# Designing a minibinder against a LytTR family regulator

The chemical problem at this site is how to cover a patch of aromatic and aliphatic side chains while satisfying the serines, histidines, charges and backbone groups around it. Burying the greasy part pays, but burying a polar group without a partner costs.

The target is a LytTR family transcriptional regulator from Bacillaceae, possibly a single domain of it: MHRPLRFEKIPAKVDDKIILFDPTEIVFVEGNEGISHLHVNGEVFPCSITLNDLFGRLQSFGFFRCHRSYIVNLQKVREVITWTRNSYCLILEDSKKSSVPLSKGKLNELKVILGI

The starting binder has 64 residues: MTVEEAYKAVLKEVAETAREKGYAYFDYGVIRFQELIKNAKSKREREIYEQAFINFPEAMANEQ

Modelled complex:
Amino acid sequence: MHRPLRFEKIPAKVDDKIILFDPTEIVFVEGNEGISHLHVNGEVFPCSITLNDLFGRLQSFGFFRCHRSYIVNLQKVREVITWTRNSYCLILEDSKKSSVPLSKGKLNELKVILGI
Amino acid sequence: MTVEEAYKAVLKEVAETAREKGYAYFDYGVIRFQELIKNAKSKREREIYEQAFINFPEAMANEQ
């Protein structure tokens, strides 16, 4: 066991406070120019932790790097749908029915995780 | 107008709008492409936007 401290909440600064999100609250993360955007049930919260570092922290909670700019909570994925013959996207279980892209090279990895 | 020019223009508009409103970049892009396809003024224009839309997930990966 190399995790003696299990503080895995993800901080986001909003106005004059810091909100600490449980990984289970996060639907997906979108990265842009070194800033991560946490999507929590239809609301968006900026986080200064990079997408790479966030994936390192979230991976053990069932998160998947589905695209170079996206990390998705697999427990929140409803559908895997065809975009084109060789590409897919993921439809999520949040209130907005958000969608995120699935990179071509990630499909087989996702299939293994899903057991299909 | 070429397919590449079409989705560069859409990506720019989506990035500006998503930044302003805090929306998911991919989701807004999907909505915008669907509007452009629906409202296309000609069959040629519709086909250009349709081809750009098909490639949108991969274009986002290259945009950063």
């Amino acid at each position: 066991m190399h995790r003696p401290l299990r503080f895995e909440k993800i901080p986001a600064k909003v106005d004059d406070k810091i909100i600490l999100f449980d990984p289970t609250e996060i639907v997906f993360v979108e990265g842009n120019e070194g800033i991560s955007h946490l999507h929590v049930n239809g609301e968006v919260f900026p986080c200064s932790i990079t997408l790479n570092d966030l994936f390192g922290r979230l991976q053990s909670f069932g998160f998947f790097r589905c695209h170079r700019s996206y990390i998705v909570n697999l427990q929140k994925v409803r559908e895997v749908i065809t975009w084109t013959r060789n590409s897919y996207c993921l439809i999520l279980e949040d209130s907005k029915k958000s969608s995120v892209p699935l990179s071509k090279g990630k499909l087989n990895e996702l299939k293994v995780i899903l057991g299909i | 107008m070429t397919v590449e020019e079409a989705y560069k223009a859409v990506l720019k508009e989506v990035a500006e709008t998503a930044r302003e409103k805090g929306y998911a970049y991919f989701d807004y892009g999907v909505i915008r492409f669907q509007e452009l396809i629906k409202n296309a003024k000609s069959k040629r224009e519709r086909e250009i936007y349709e081809q750009a839309f098909i490639n949108f997930p991969e274009a986002m990966a290259n945009e950063q």

Every structure and binding outcome here is a computational prediction, not a measurement. Each step mutates the incumbent, meaning the best design so far, and is compared with it.

## Helix 2 and its approach

Step 1 changes the binder's alanine 24 to valine and phenylalanine 56 to arginine. Loop residue Ala24 rests on target Phe28, while Phe56, in helix 3, grazes target Trp83. Here the pair lowers predicted binding. No reliable pose emerges, so crowding by valine and the new charge are both possible causes.

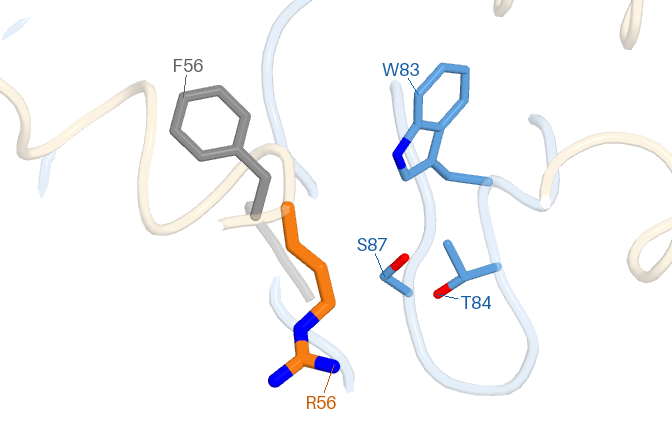
Phenylalanine 56 to arginine near target Trp83, Thr84 and Ser87, with the old side chain gray, the new one orange and target residues blue. These views use one predicted model apiece and draw its polar contacts as dashes; the discussion ignores those that don't recur across predictions.

Step 2 changes tyrosine 25 to leucine and aspartate 27 to tyrosine, both in helix 2. Tyr25 hydrogen-bonds through its backbone to target Glu30, and Asp27 lies against target Ser98 and bonds to Ser99's side chain and backbone. What this does, basically, is reduce modelled binding. The binder cannot be placed confidently. A large ring may suit the serines poorly, though leucine could also contribute.

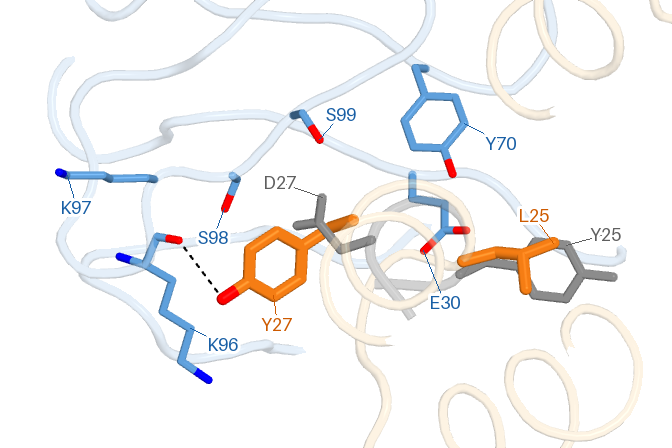
Aspartate 27 to tyrosine and tyrosine 25 to leucine, with target Glu30, Ser98 and Ser99.

Step 3 shrinks the side chains on target Phe28 and the serines: alanine 24 to glycine and aspartate 27 to serine. The variant is predicted to associate far more readily than the incumbent, and replaces it. Gly24 only brushes target Phe28, Glu30 and His39, and Ser27 keeps the bond to the Ser99 backbone. Binder Arg19 now pairs with target Glu30 and lies on His37, and binder Tyr23 reaches target Lys96, though binder Met60 leaves target Tyr70. Glycine may let the loop settle closer, but neither mutation is tested alone.

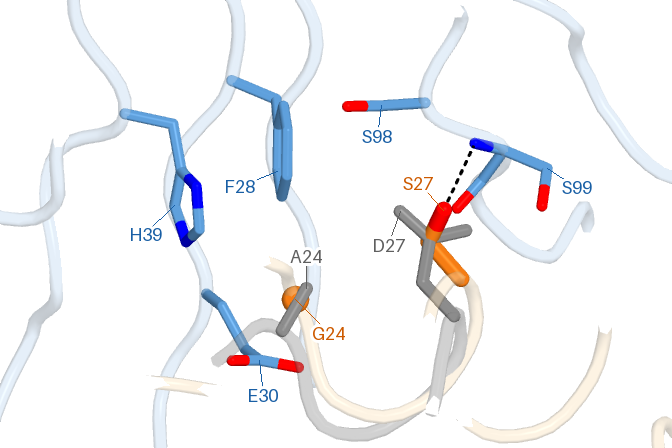
Aspartate 27 to serine and alanine 24 to glycine, with target Phe28, Glu30, His39 and Ser99.

Step 4 changes phenylalanine 26 to arginine and glutamine 64 to tryptophan. Phe26 sits against target Trp83, Cys89, Ser99, Val100 and Pro101, its backbone bonded to Tyr70. Terminal Gln64 touches target Arg68 and Ser69, bonding to the former through its backbone. Here predicted binding drops sharply. No dependable pose remains, plausibly because arginine brings a charge into a largely nonpolar pocket.

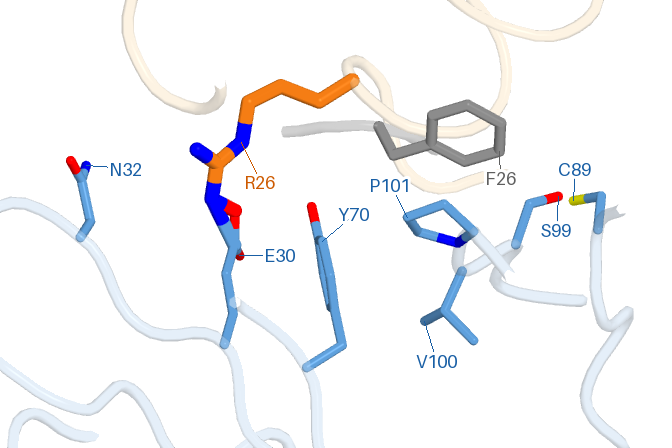
Phenylalanine 26 to arginine among target Tyr70, Cys89, Val100 and Pro101.

Step 5 changes tyrosine 23 to glutamate and glycine 24 to asparagine, the loop residues that lean on target Lys96 and skim Phe28. What the pair does is greatly reduce computed binding. With no trustworthy pose I can only infer that the loop misses the ring, lacks room for asparagine, or both.

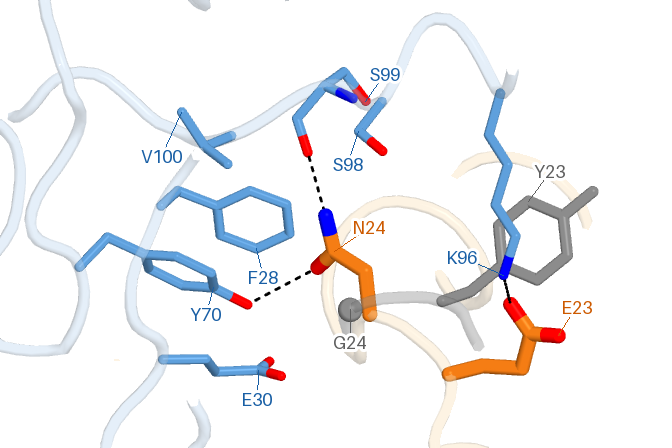
Glycine 24 to asparagine and tyrosine 23 to glutamate near target Phe28, Glu30 and Lys96.

Step 6 changes tyrosine 25 to glutamine and phenylalanine 26 to valine. Tyr25 now rests on target Glu30 as well as bonding to it, and Phe26 fills the pocket by Pro101. This variant is expected to associate much less readily. Its placement is uncertain. Valine is hydrophobic but probably too short for the pocket, although the loss of Tyr25 confounds that reading.

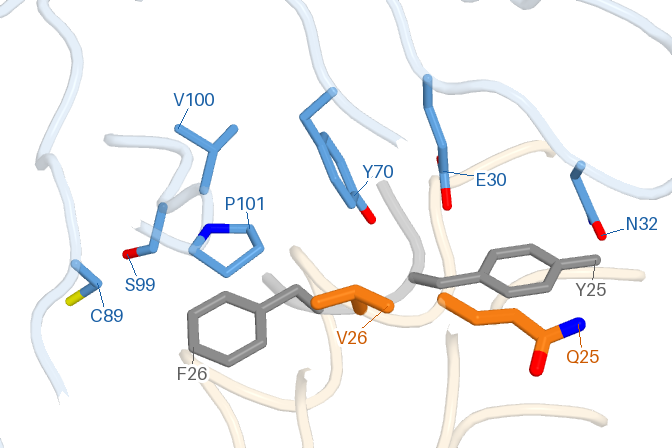
Phenylalanine 26 to valine and tyrosine 25 to glutamine, with target Glu30, Tyr70 and Pro101.

Step 7 changes glycine 24 to tyrosine and serine 27 to aspartate. The glycine lightly touches target Phe28, Glu30 and His39, and the serine bonds to the Ser99 backbone. Here modelled binding falls steeply. No convincing pose forms. Since the starting design accommodates Asp27, bulk at position 24 is the likelier cause.

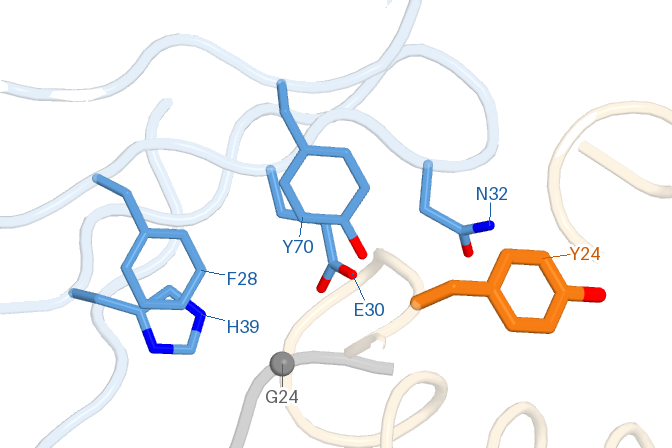
Glycine 24 to tyrosine, laid onto the earlier design's pose, with target Phe28, Glu30 and His39.

Step 8 changes arginine 19 to tyrosine and phenylalanine 26 to arginine. Arg19, in helix 1, salt-bridges target Glu30 and bonds to His37, while Phe26 occupies its pocket. What this does is cut predicted binding severely. The pose is again unresolved. Both Arg26 variants behave alike, suggesting the pocket dislikes charge, though each carries a second mutation.

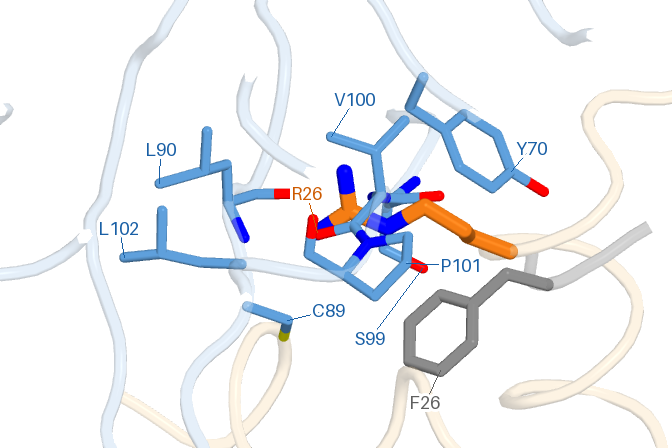
Phenylalanine 26 to arginine, laid onto the earlier design's pose, with target Cys89, Val100 and Pro101.

## Helix 3 and the helix 1 edge

Step 9 changes serine 27 to aspartate and proline 57 to phenylalanine. Ser27 holds the target's Ser99 backbone, and Pro57, in helix 3, touches only Trp83. The variant is predicted to associate far more readily and becomes the incumbent. Phe57 spreads across target Trp83, Thr84, Ser87, Tyr88 and Cys89, and Asp27 recovers its original serine contacts. Binder Glu58 gains hydrogen bonds to target Thr84 and Ser87, and the Gly22 backbone gains one to target Lys96, while Tyr25 stops resting on Glu30. The ring probably covers surface that proline cannot reach, and removing proline may steady the helix, but aspartate may share the credit.

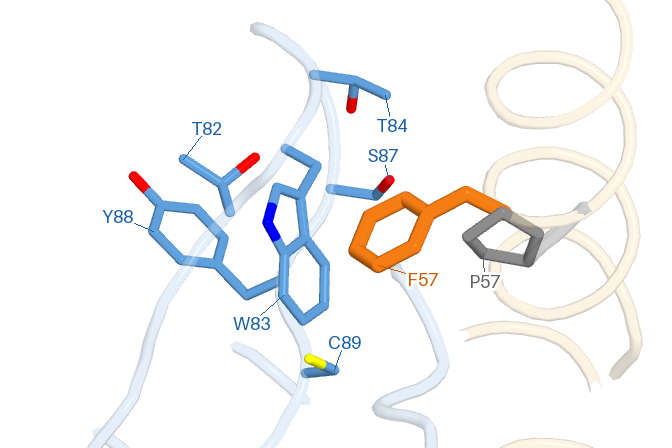
Proline 57 to phenylalanine against target Trp83, Thr84, Ser87, Tyr88 and Cys89.

Step 10 changes arginine 19 to proline and glycine 22 to leucine. Arg19 now bonds to and lies on target His37, and loop residue Gly22 bonds to Lys96. Here predicted binding holds about steady, so the incumbent stays. Pro19 makes no lasting contact, while Leu22 keeps the backbone bond and reaches target Val44. Either the His37 contact matters little or leucine offsets its loss.

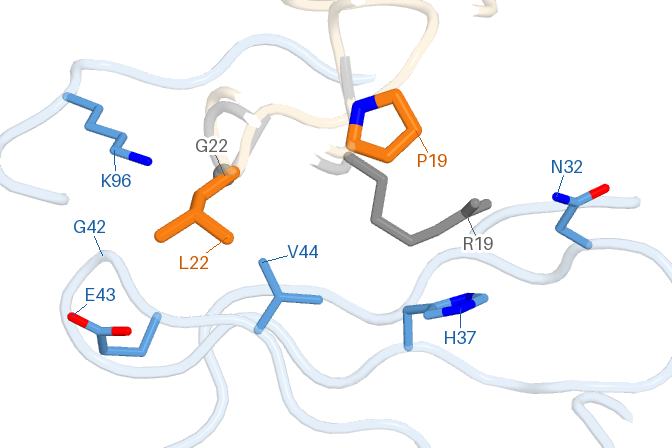
Glycine 22 to leucine and arginine 19 to proline near target His37, Val44 and Lys96.

Step 11 changes phenylalanine 53 to leucine and glutamate 58 to lysine in helix 3. Phe53 lies on target Trp83, and Glu58 bonds to Thr84 and Ser87 and salt-bridges Lys104. What these do is reduce modelled binding. Leu53 has no stable contact, Lys58 just grazes Ser87, and binder Val30 also leaves Trp83. Reduced cover of the tryptophan and a positive charge near Lys104 could both contribute.

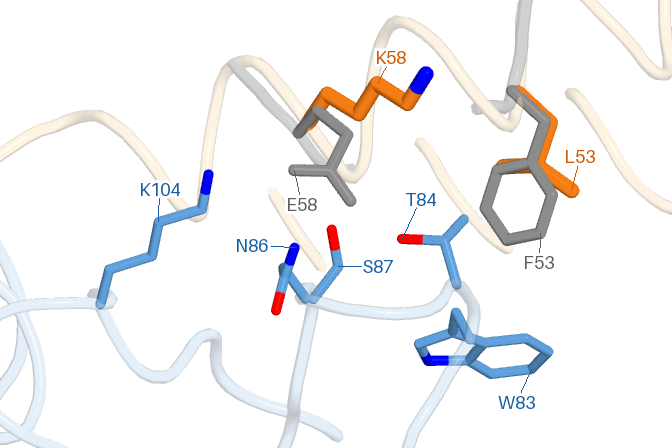
Glutamate 58 to lysine and phenylalanine 53 to leucine, with target Trp83, Thr84, Ser87 and Lys104.

Step 12 changes valine 30 to asparagine and alanine 61 to asparagine. Val30, in helix 2, touches target Trp83. Ala61, in helix 3, sits against target Lys104, their backbones hydrogen-bonded. The variant is expected to associate less readily. Yet Asn30 bonds to target Ser99, and Asn61 adds bonds to the backbones of target Tyr88 and Leu102. Meanwhile Asp27 loses the Ser99 backbone and Phe57 loses Thr84. The new bonds may not repay the cost of desolvating amides and giving up nonpolar contact.

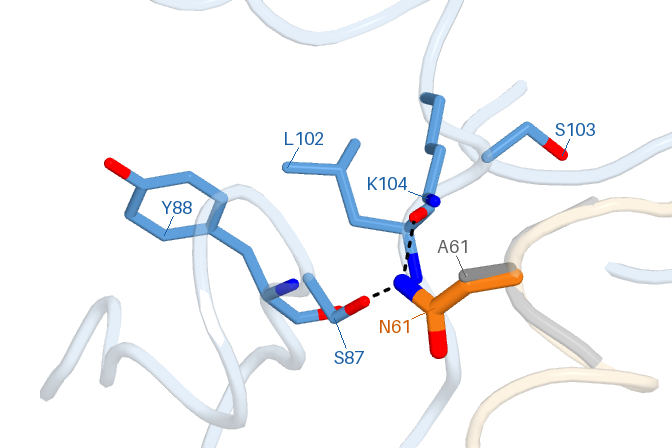
Alanine 61 to asparagine beside target Ser87, Tyr88, Leu102 and Lys104.

Step 13 changes arginine 19 to threonine and phenylalanine 53 to valine, the residues on target His37 and Trp83. Here computed binding declines. Thr19 barely reaches His37 and Val44, Val53 makes no persistent contact, and binder Phe57 slips off target Ser87, Tyr88 and Cys89. Given step 10's tolerance of losing Arg19, I suspect the missing ring, which may help seat Phe57.

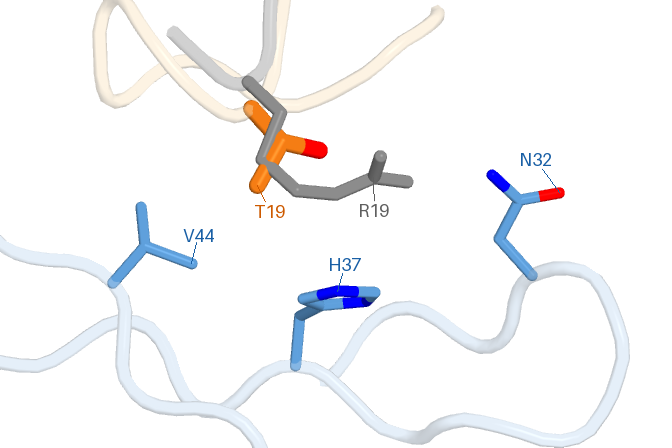
Arginine 19 to threonine near target Asn32, His37 and Val44.

## The binder's C-terminal end and the flanks

Step 14 changes tyrosine 25 to leucine and alanine 61 to glutamine, whose backbones bond to target Glu30 and Lys104 respectively. What the pair does is weaken predicted binding greatly. No credible pose is found. Glutamine may crowd its site, but Leu25 also features in step 2, so either could be responsible.

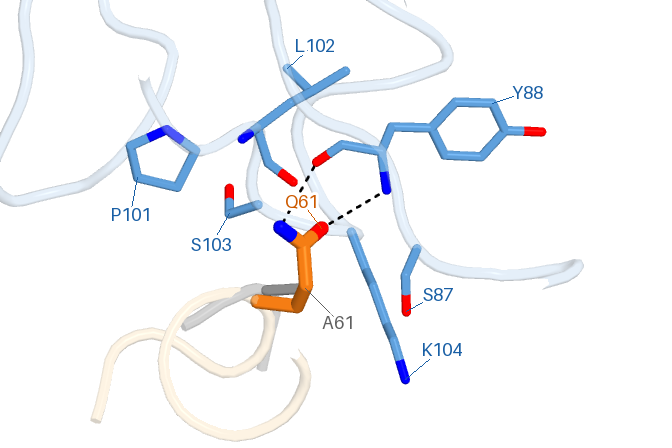
Alanine 61 to glutamine near target Ser87, Tyr88, Leu102 and Lys104.

Step 15 changes arginine 19 to lysine and glutamate 63 to glutamine. Arg19 engages target His37. Glu63, in the tail, bonds to target His67, touches Arg68 and bonds through its backbone to Ser103. The variant is predicted to associate about as readily as the incumbent, which stays. Lys19 and Gln63 still touch their histidines without hydrogen-bonding, and Asp27 loses its bond to the Ser99 side chain. These bonds probably contribute little, perhaps because water competes for them.

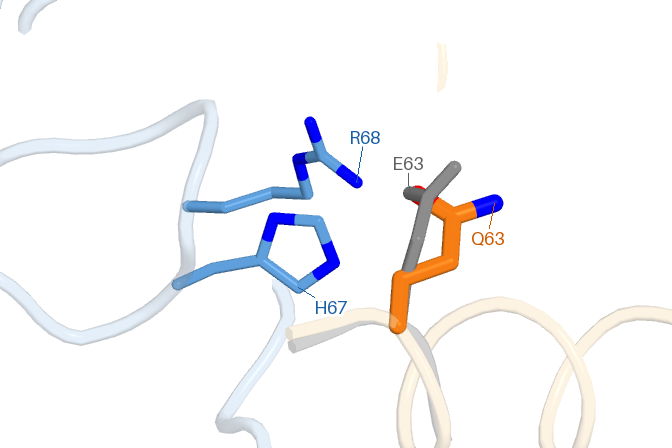
Glutamate 63 to glutamine beside target His67 and Arg68.

Step 16 changes phenylalanine 57 to methionine and glutamine 64 to leucine. Phe57 spans the target from Trp83 to Cys89, while Gln64 now hardly touches Arg68 and Ser103. Here modelled binding goes down. Leu64 gains a backbone bond to Arg68, but Met57 touches only Trp83, and Glu58 loses target Ser87 and Lys104. A flexible chain seems a poor substitute for a broad ring.

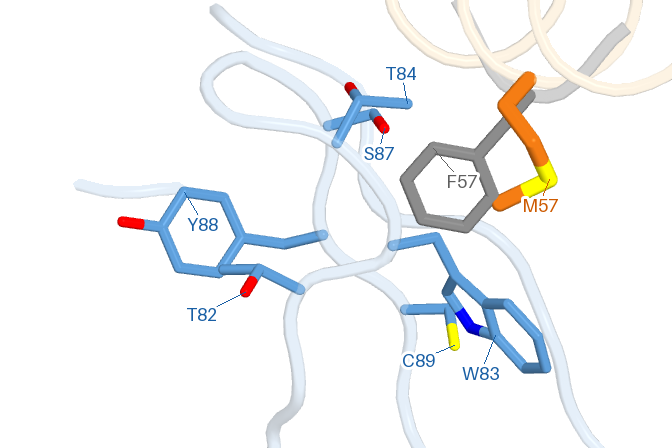
Phenylalanine 57 to methionine, with target Trp83, Thr84, Ser87, Tyr88 and Cys89.

Step 17 changes tyrosine 23 to glutamate and methionine 60 to phenylalanine. Tyr23 leans on target Lys96. Met60, in helix 3, rests on target Pro101, its backbone bonded to His67. What this does is reduce expected binding. Phe60 keeps those contacts and also lies against His67, whereas Glu23 only skims Lys96, Glu30, His39 and Val44. As glutamate forms no salt bridge, the lost tyrosine is a plausible cause.

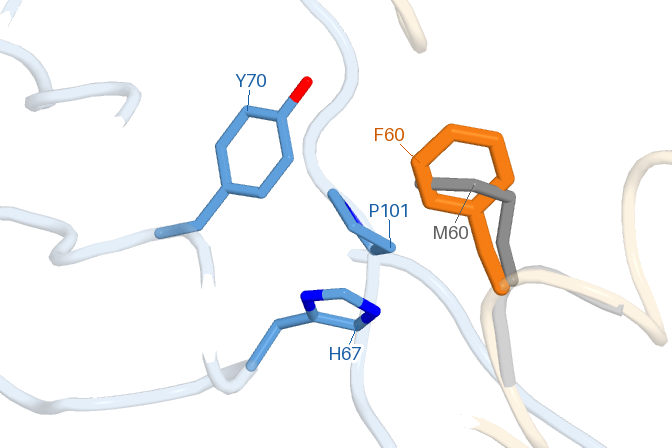
Methionine 60 to phenylalanine among target His67, Tyr70 and Pro101.

Step 18 changes tyrosine 25 to alanine and glutamate 58 to arginine. Tyr25 bonds to target Glu30, and Glu58 to Thr84, Ser87 and Lys104. The variant is predicted to associate far less readily. Ala25 keeps the backbone bond, but Arg58 merely brushes Ser87, and binder Val30, Phe57 and Ala61 lose contact with target Trp83, Thr84 and Lys104 respectively. Repulsion from Lys104 fits both this and step 11. Tyr25 may also support the binder's fold, something its target contacts cannot show.

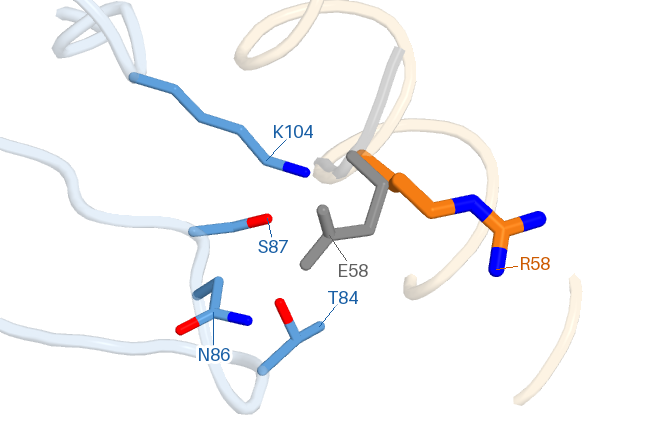
Glutamate 58 to arginine near target Thr84, Ser87 and Lys104.

## The interface as a whole

The best design comes from step 9: MTVEEAYKAVLKEVAETAREKGYGYFDYGVIRFQELIKNAKSKREREIYEQAFINFFEAMANEQ

It differs from the start by alanine 24 to glycine and proline 57 to phenylalanine, with Asp27 restored. Its predicted binding is far better, and its interface is modelled confidently.

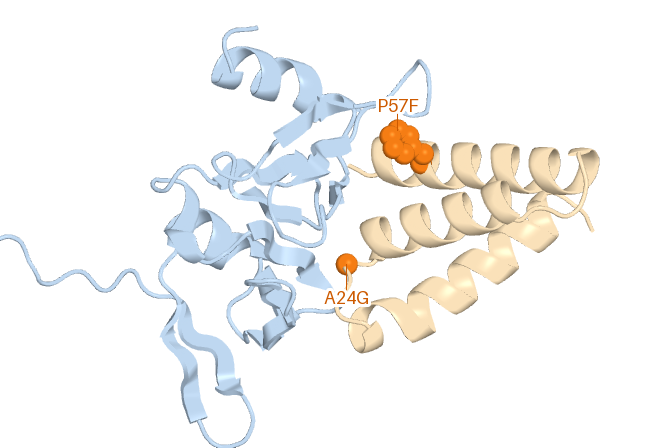
The final complex, target pale blue and binder pale orange, with side chains that differ from the start as orange spheres.

Mutations come in pairs throughout, so single-position lessons are inferences. The predictions favor an aromatic core on the binder: Phe26 against target Cys89, Val100 and Pro101, Phe57 across the Trp83 to Cys89 stretch, and Phe53 with nonpolar Val30 on Trp83. Around it, they favor glycine at 24, tyrosines at 23 and 25, aspartate or serine at 27 facing target Ser99, alanine at 61, and glutamate at 58 for target Thr84, Ser87 and Lys104. Binder positions 19, 22 and 63 look more forgiving.

The predictions argue against bulk at binder position 24, positive charge at 26 or 58, smaller or more flexible replacements for the core rings, and trading nonpolar contact for extra hydrogen bonds.